# Reshaping a minibinder against a Leptospira acyl-CoA thioester hydrolase

Our target is an acyl-CoA thioester hydrolase of the YbgC/YbaW family, from Leptospira.

Target sequence: MPHTTEIPVLWSHLDANGHVNNGIYQSYFDEARIQALENEGFSIKEMREKKVGPVMLKAELSYHKPLHHPDAVRIETGFRDMSKIKGKVIQNMYRISDGALVCEAIFSALFFDFEKNRPWKIPDSFLEKFKADGILNRSQSHP

Starting binder: HRVRFRLTVIRPPEDGPDPGRVIIEPEEIDGDLFDLLSKVDDVVRRILAEPGVLRVTVVVEVVD

The predicted pose of the binder on its target:
């Protein structure tokens, strides 16, 4: 089952034109990825202590609808093509006011050991958990 | 790192089966993947506000 994160659009997230600021979409996706990783047992604290974590090598984004204030987003986060050293994170962002798809994202990640400066092989227990939990259905229209 | 960047604008078809497109030519630059994504947000917002734009697709990839 995909992980779901809800984030309110804060007034401070807007630029002078009333649009969500540069990089705020990425901040919403990033928070949702962190929450999904925590759910899979990849806590930020643990990754920092072990000096390991994902490195994003590719991002594919499709922007469909604008996001304004007041509103909130609901982000579904799932995992695809997972292996010991790499995988993909699939994220769909919907605005809560009308359920419209705002943005779709696919991030391709390499698991990396920053201390040894080389790819990191995640434990089998984490890999099996990603495979059991992380299949994301394709986005659907909302009425 | 060096990254490759592409932006594609998708519009509804006007007089044919294919949608109209505007593609910013792929470019390799020195930089971080997320920093580049953050900087293109302004361009994406302006394009999405144009009449008739259905979506904007951005691809950024580390190439070294």
């Amino acid at each position: 089952m995909p992980h779901t994160t809800e984030i309110p659009v804060l007034w401070s997230h807007l630029d002078a034109n009333g649009h969500v600021n540069n990089g705020i979409y990425q901040s919403y996706f990033d928070e949702a990825r962190i929450q999904a990783l925590e759910n899979e047992g990849f806590s930020i604290k643990e990754m920092r202590e072990k000096k390991v974590g994902p490195v994003m090598l590719k991002a594919e984004l499709s922007y469909h609808k604008p996001l304004h204030h007041p509103d909130a987003v609901r982000i579904e986060t799932g995992f695809r093509d997972m292996s010991k050293i790499k995988g993909k994170v699939i994220q769909n962002m919907y605005r809560i006011s009308d359920g419209a798809l705002v943005c779709e994202a696919i991030f391709s990640a390499l698991f990396f050991d920053f201390e040894k400066n080389r790819p990191w092989k995640i434990p089998d227990s984490f890999l099996e958990k990603f495979k059991a939990d992380g299949i994301l259905n394709r986005s659907q229209s909302h009425p | 790192h060096r990254v490759r960047f592409r932006l594609t604008v998708i519009r509804p078809p006007e007089d044919g089966p294919d949608p109209g497109r505007v593609i910013i030519e792929p470019e390799e630059i020195d930089g971080d993947l997320f920093d580049l994504l953050s900087k293109v947000d302004d361009v994406v917002r302006r394009i999405l506000a144009e009449p008739g734009v259905l979506r904007v697709t951005v691809v950024v990839e580390v190439v070294d």

Every structure and every shift in binding described here is a computational prediction, unconfirmed by measurement.

## The helix and its neighbouring strand

We begin with L33F/L36V, in the binder's helix. L33 rests on the target's L57 and K58, while L36 makes no lasting contact. The predicted effect on binding is neutral. F33 also reaches target M56 and A59, but binder F34 loses target F107, so the gains may be offset. We keep the starting design as the parent, the best design so far.

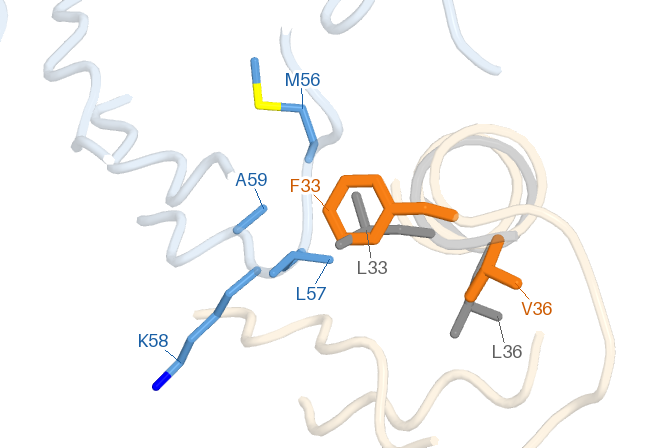
L33F/L36V beside target M56, L57, K58 and A59, with old side chains gray, new ones orange and target residues blue. Dashes in these pictures mark polar contacts in a single prediction; only those that persist from model to model count as bonds in the text.

Next is L33Q/L37M, which replaces that same L33 and the leucine lying against target Q26 and L61. With these changes, the binder is expected to bind less tightly. It cannot be placed reliably on the target. A polar glutamine may suit this greasy patch poorly, though the methionine could also be responsible.

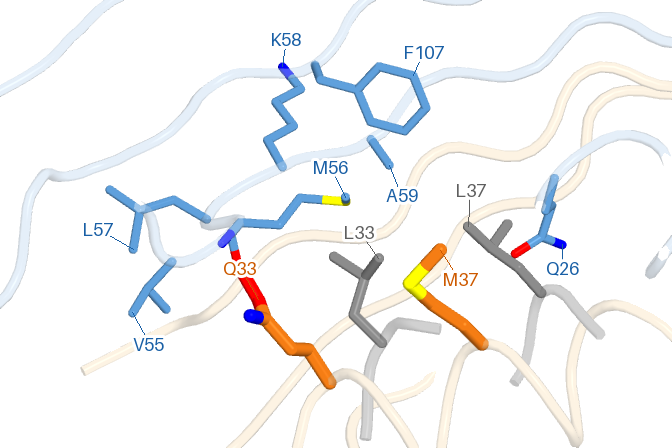
L33Q/L37M near target Q26, M56, L57, K58 and A59.

T57E takes us to the binder's strand, where T57 hydrogen-bonds to target S62. The modelled association improves, and this candidate becomes the parent. E57 only grazes target L61 and S62, so its own contacts do not explain the gain. Elsewhere, binder D41 picks up hydrogen bonds to target Q26 and Y63.

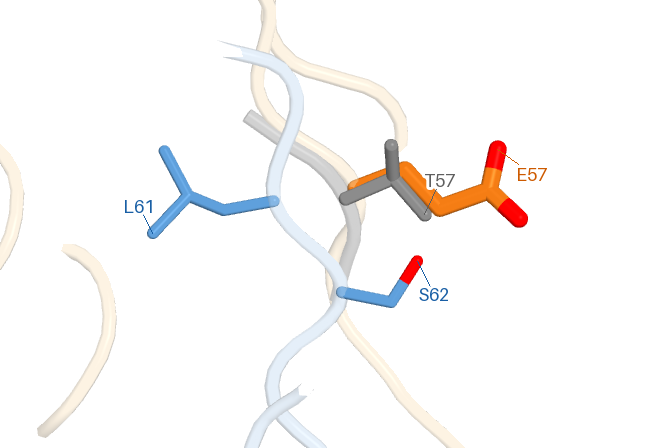
T57E beside target L61 and S62.

Back on the helix, S38N/R45Y changes a serine that brushes target G23 and Q26, and an arginine that forms a salt bridge with target D15. The prediction is no real effect, so the parent stays. N38 leans on G23. Y45 packs against target H19, Y25 and P66 and hydrogen-bonds to the backbone of L67, perhaps making up for the lost bridge.

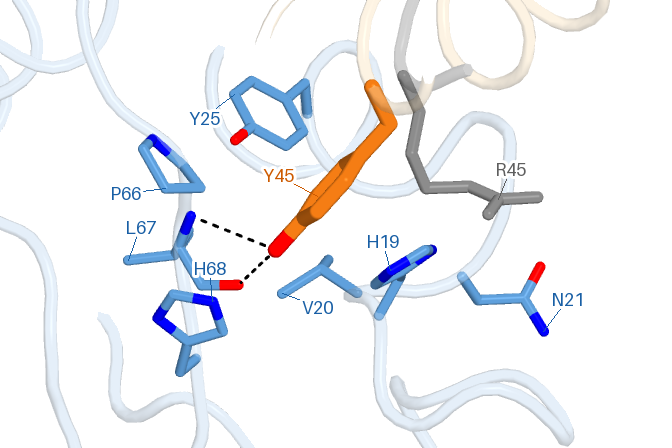
R45Y with target H19, Y25, P66 and L67.

Consider D41R/V62A. Binder D41 sits against target N22 and G23 and hydrogen-bonds to Q26 and Y63. Binder V62 pairs backbones with target L57 and packs on it. This candidate is expected to bind much less tightly, and no convincing complex emerges. A long, positive arginine probably fits badly where an acid accepted hydrogen bonds, but we cannot separate it from the alanine.

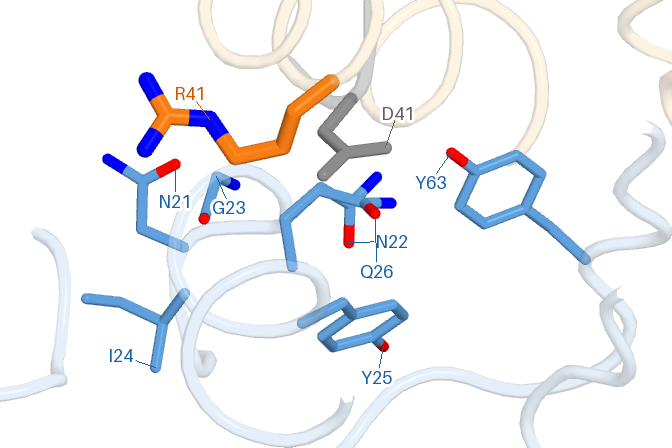
D41R laid onto the parent's pose, among target N22, G23, Q26 and Y63.

R45K alters only the arginine that bridges to target D15. The modelled association seems to hold, and we keep the parent. Lysine preserves the bridge, touches target H19 and hydrogen-bonds to the backbone of V20, so either positive side chain apparently serves.

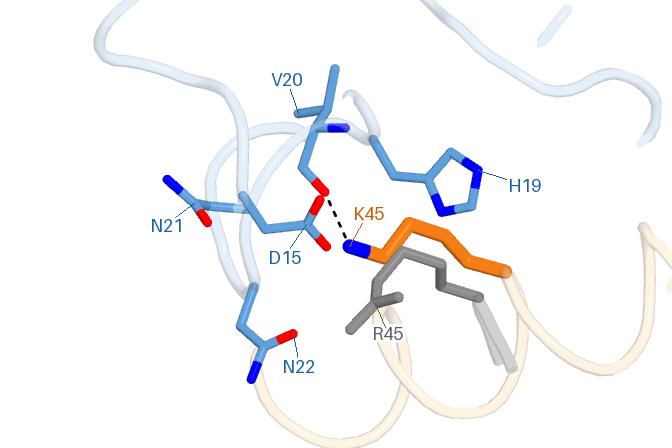
R45K with target D15, H19 and V20.

## Along the paired strands

V56F/V58K changes two binder valines. V56 pairs backbones with target Y63, while V58 pairs with target L61 and packs on Y63. The prediction is strongly unfavorable. The binder adopts a different pose, with F56 paired to L61 and K58 to target A59. The strand has slipped by two residues, perhaps because the larger side chains cannot fit the original alignment.

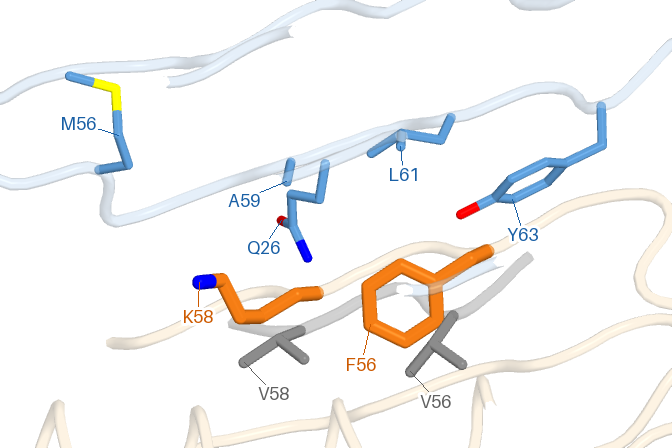
V56F/V58K with the old binder laid onto the new pose, near target A59, L61 and Y63.

Further along, V60E replaces the valine whose backbone bonds to target A59. The binder is expected to bind far less tightly, and its position becomes uncertain. Glutamate has the same backbone groups, so the side chain evidently matters. Valine favors strands, and a charge may be costly to bury here.

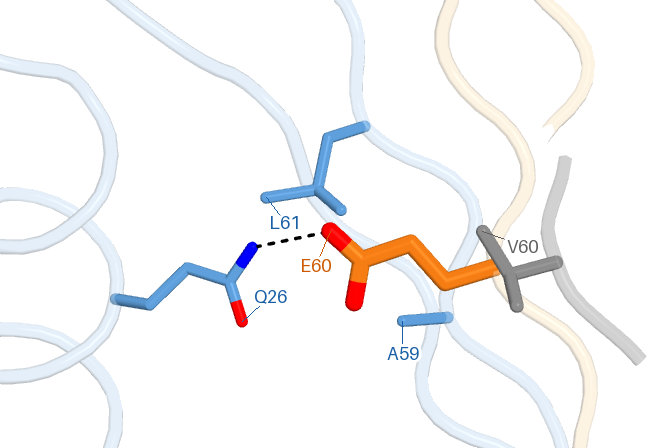
V60E near target Q26, A59 and L61.

L33G/E61I spans helix and strand. In the parent, L33 covers target M56, L57 and K58, and E61 lies against K58. The predicted association deteriorates. I61 still touches K58, but G33 has no persistent contact. Losing the leucine's nonpolar surface is a plausible cause, as is removing an acid beside a lysine.

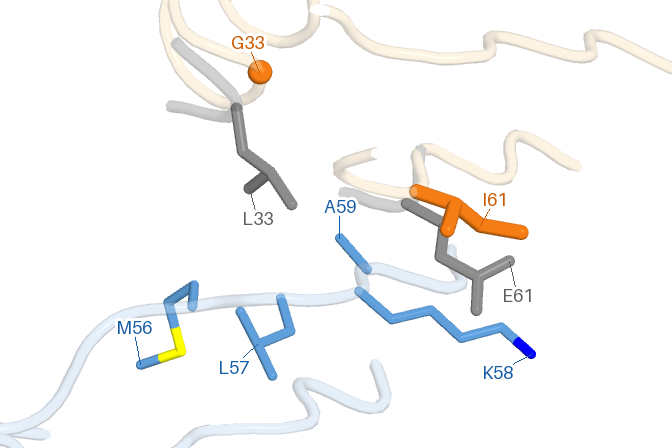
L33G/E61I beside target M56, L57 and K58.

With V56L/V60N, we return to the valines paired with target Y63 and A59. The computed effect is strongly unfavorable, with no dependable placement of the binder. Both replacements lack the branching next to the backbone that suits valine to a strand. That reading also fits the earlier changes at both positions, though V56 is never changed alone.

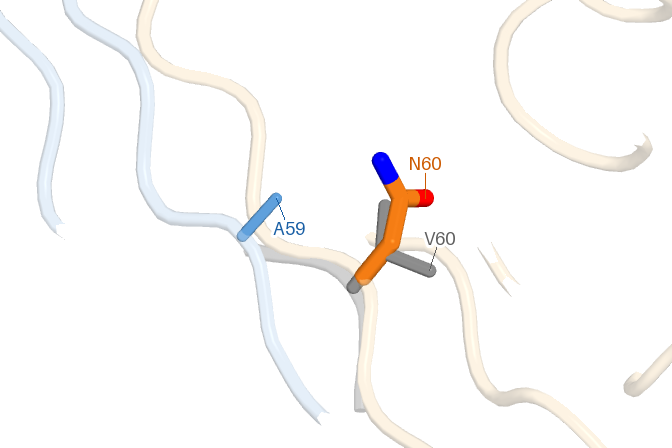
V60N beside target A59.

## Around the target's helix

Now take D41E/R45L. Binder D41 hydrogen-bonds to target Q26 and Y63, and R45 holds the salt bridge to D15. The binder is expected to bind more tightly, and this becomes the parent. E41 hydrogen-bonds to the backbone of target I24, Y25 and Q26, while L45 packs on Y25. Backbone NH groups at the start of a helix welcome a carboxylate, and glutamate's extra length probably lets it reach them. The credit belongs to the pair, which does without the bridge.

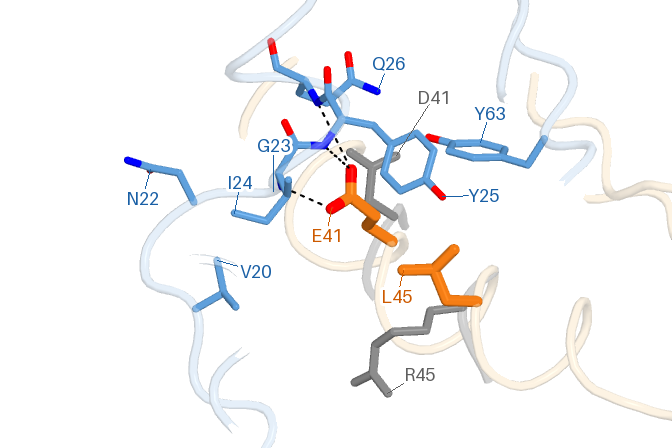
D41E/R45L against target G23, I24, Y25 and Q26.

E41V/E57S replaces that glutamate along with binder E57, which now rests on target S62. The modelled association deteriorates sharply, leaving no trustworthy pose. Valine's side chain cannot accept hydrogen bonds from the target's helix, a likely explanation, although losing E57 may contribute.

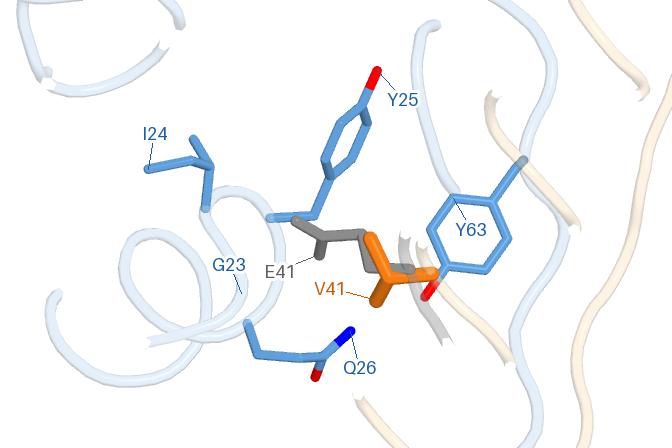
E41V laid onto the parent's pose, near target I24, Y25 and Q26.

## Across the helix and strand

L33F now appears alone, where the leucine touches target L57, K58 and A59. No effect is predicted, and the parent stands. The ring adds target M56, while binder F34 loses target R33 and F107. Extra bulk seems to redistribute the packing without strengthening it.

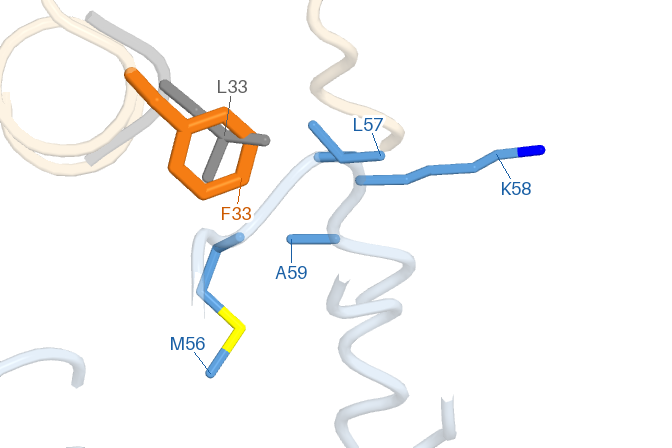
L33F over target M56, L57, K58 and A59.

L54S/R55S sits at the start of the binder's strand. L54 skims target Y63 and H64, and R55 lies against H64. The binder is expected to bind just as tightly, and the parent is unchanged. The serines keep much the same contacts, suggesting that neither long side chain is needed.

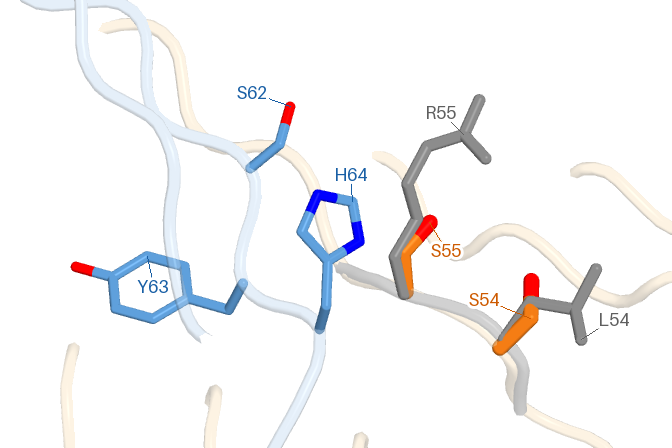
L54S/R55S near target Y63 and H64.

L36V/V44A shrinks two helix residues: L36, which has no stable target contact, and V44, which packs on target Y63. The predicted association improves, and we carry both changes forward. V36 still stays clear of the target, and A44 still touches Y63. Binder E41 gains hydrogen bonds to target Q26 and Y63, and binder L45 reaches target N21. Smaller side chains may let the helix settle closer, but neither change is tested alone.

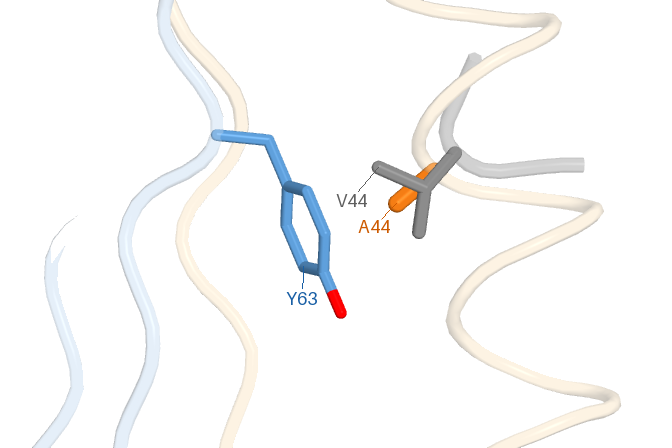
V44A against target Y63.

R55E reverses the charge of the binder residue resting on target H64. The computed effect is neutral, so we leave it behind. E55 keeps H64 and adds a hydrogen bond to target S62. This position seems largely indifferent to charge.

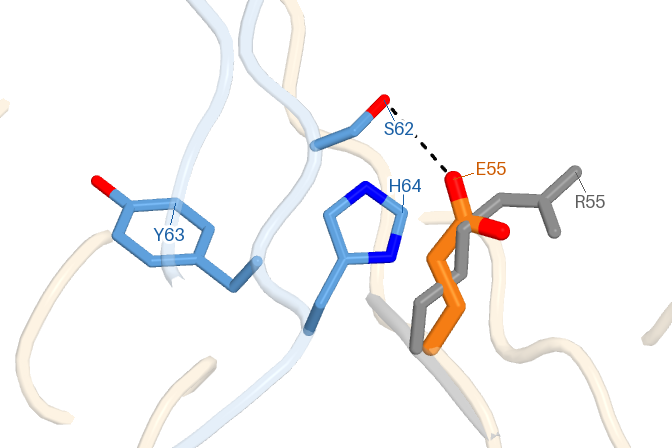
R55E beside target S62 and H64.

S38P/R55E combines that replacement beside target H64 with a change to the serine that grazes target G23. The binder is expected to bind about as tightly, and the parent remains. E55 again bonds to target S62, while P38 makes only glancing contact with G23 and Q26. Proline often disturbs a helix, yet seems tolerated here.

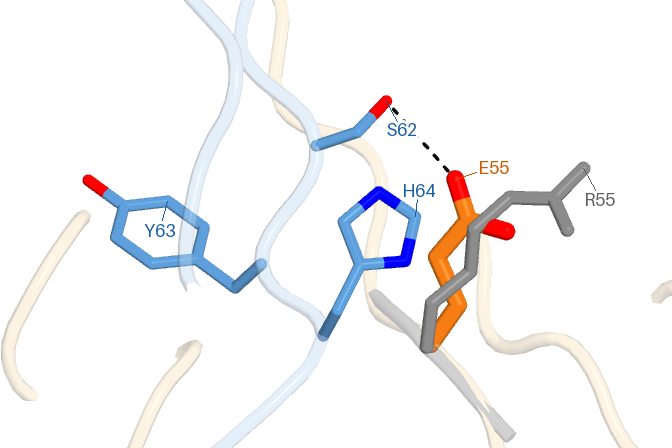
R55E, from the S38P/R55E candidate, beside target S62 and H64.

In V59I/V62N, binder V59 packs on target E60, and binder V62 both touches and pairs with target L57. The modelled association seems to hold, and neither change is kept. I59 makes only light contact. N62 preserves the pairing and adds a hydrogen bond to the backbone of target M56, which may compensate for the lost packing.

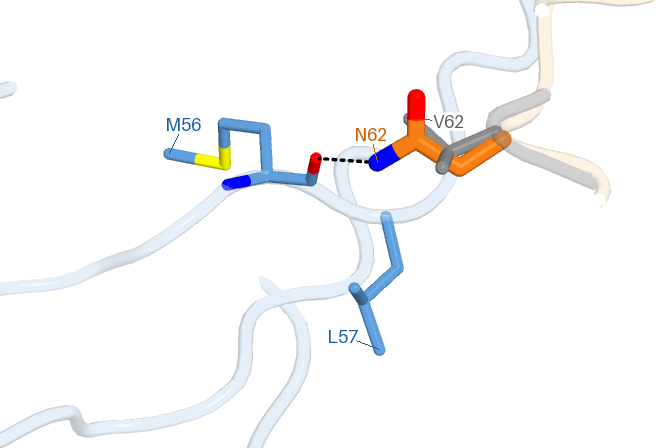
V62N beside target M56 and L57.

L48F enlarges the helix leucine that lies on target Y63, H64 and K65. The prediction is unfavorable, and we keep the parent. F48 retains H64 and K65 and reaches P66, but leaves Y63. The rigid ring apparently cannot fit against that tyrosine as leucine does.

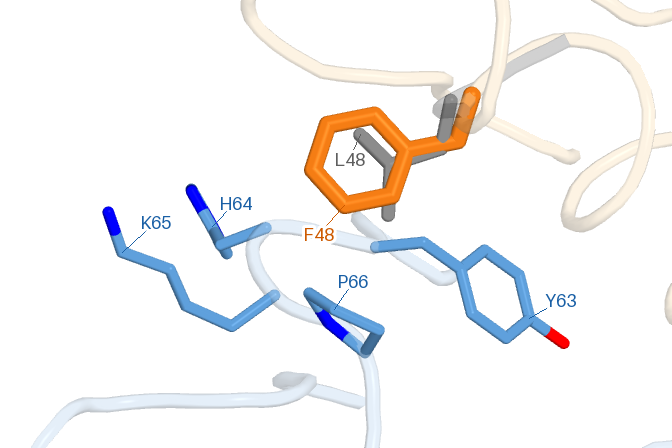
L48F among target Y63, H64, K65 and P66.

## What this target wants

The best design overall carries L36V/D41E/V44A/R45L/T57E. It is predicted to bind far better than the starting binder, with a confidently modelled interface.

Final binder: HRVRFRLTVIRPPEDGPDPGRVIIEPEEIDGDLFDVLSKVEDVALRILAEPGVLRVEVVVEVVD

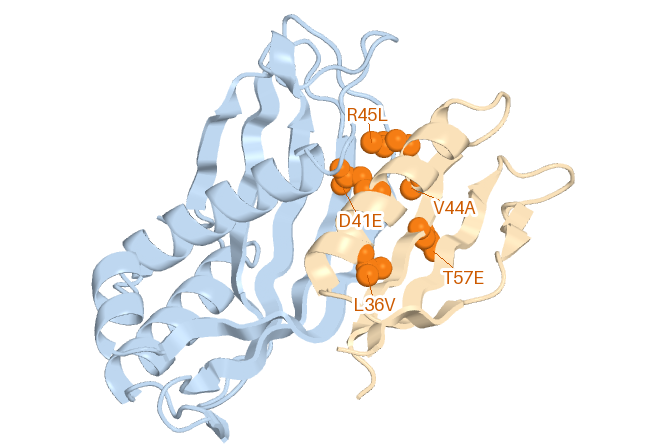
The final complex, with the target pale blue, the binder pale orange and side chains that differ from the start as orange spheres.

The predictions favor a binder strand whose positions 56, 58, 60 and 62 pair with target Y63, L61, A59 and L57. They favor keeping valine at the first three. The evidence is clearest at 60, where glutamate alone is very costly, while 62 can take asparagine.

On the binder's helix, they favor glutamate at 41, accepting hydrogen bonds from the target's backbone at G23 to Q26 and from the Q26 and Y63 side chains. Around it, alanine at 44 and leucines at 45 and 48 cover target Y63, with L45 also on Y25. The salt bridge to target D15 appears dispensable. Nonpolar residues at binder 33, 34 and 37 cover target M56, L57 and L61.

The predictions also favor binder E57 and, together with A44, V36, although their own contacts do not say why. Binder positions 38, 54 and 55 look permissive. What they advise against is a charge at 60 or phenylalanine at 48. Less certainly, because these come in pairs, they disfavor arginine or valine at 41, glutamine or glycine at 33, and larger or polar replacements for the valines at 56, 58 and 60.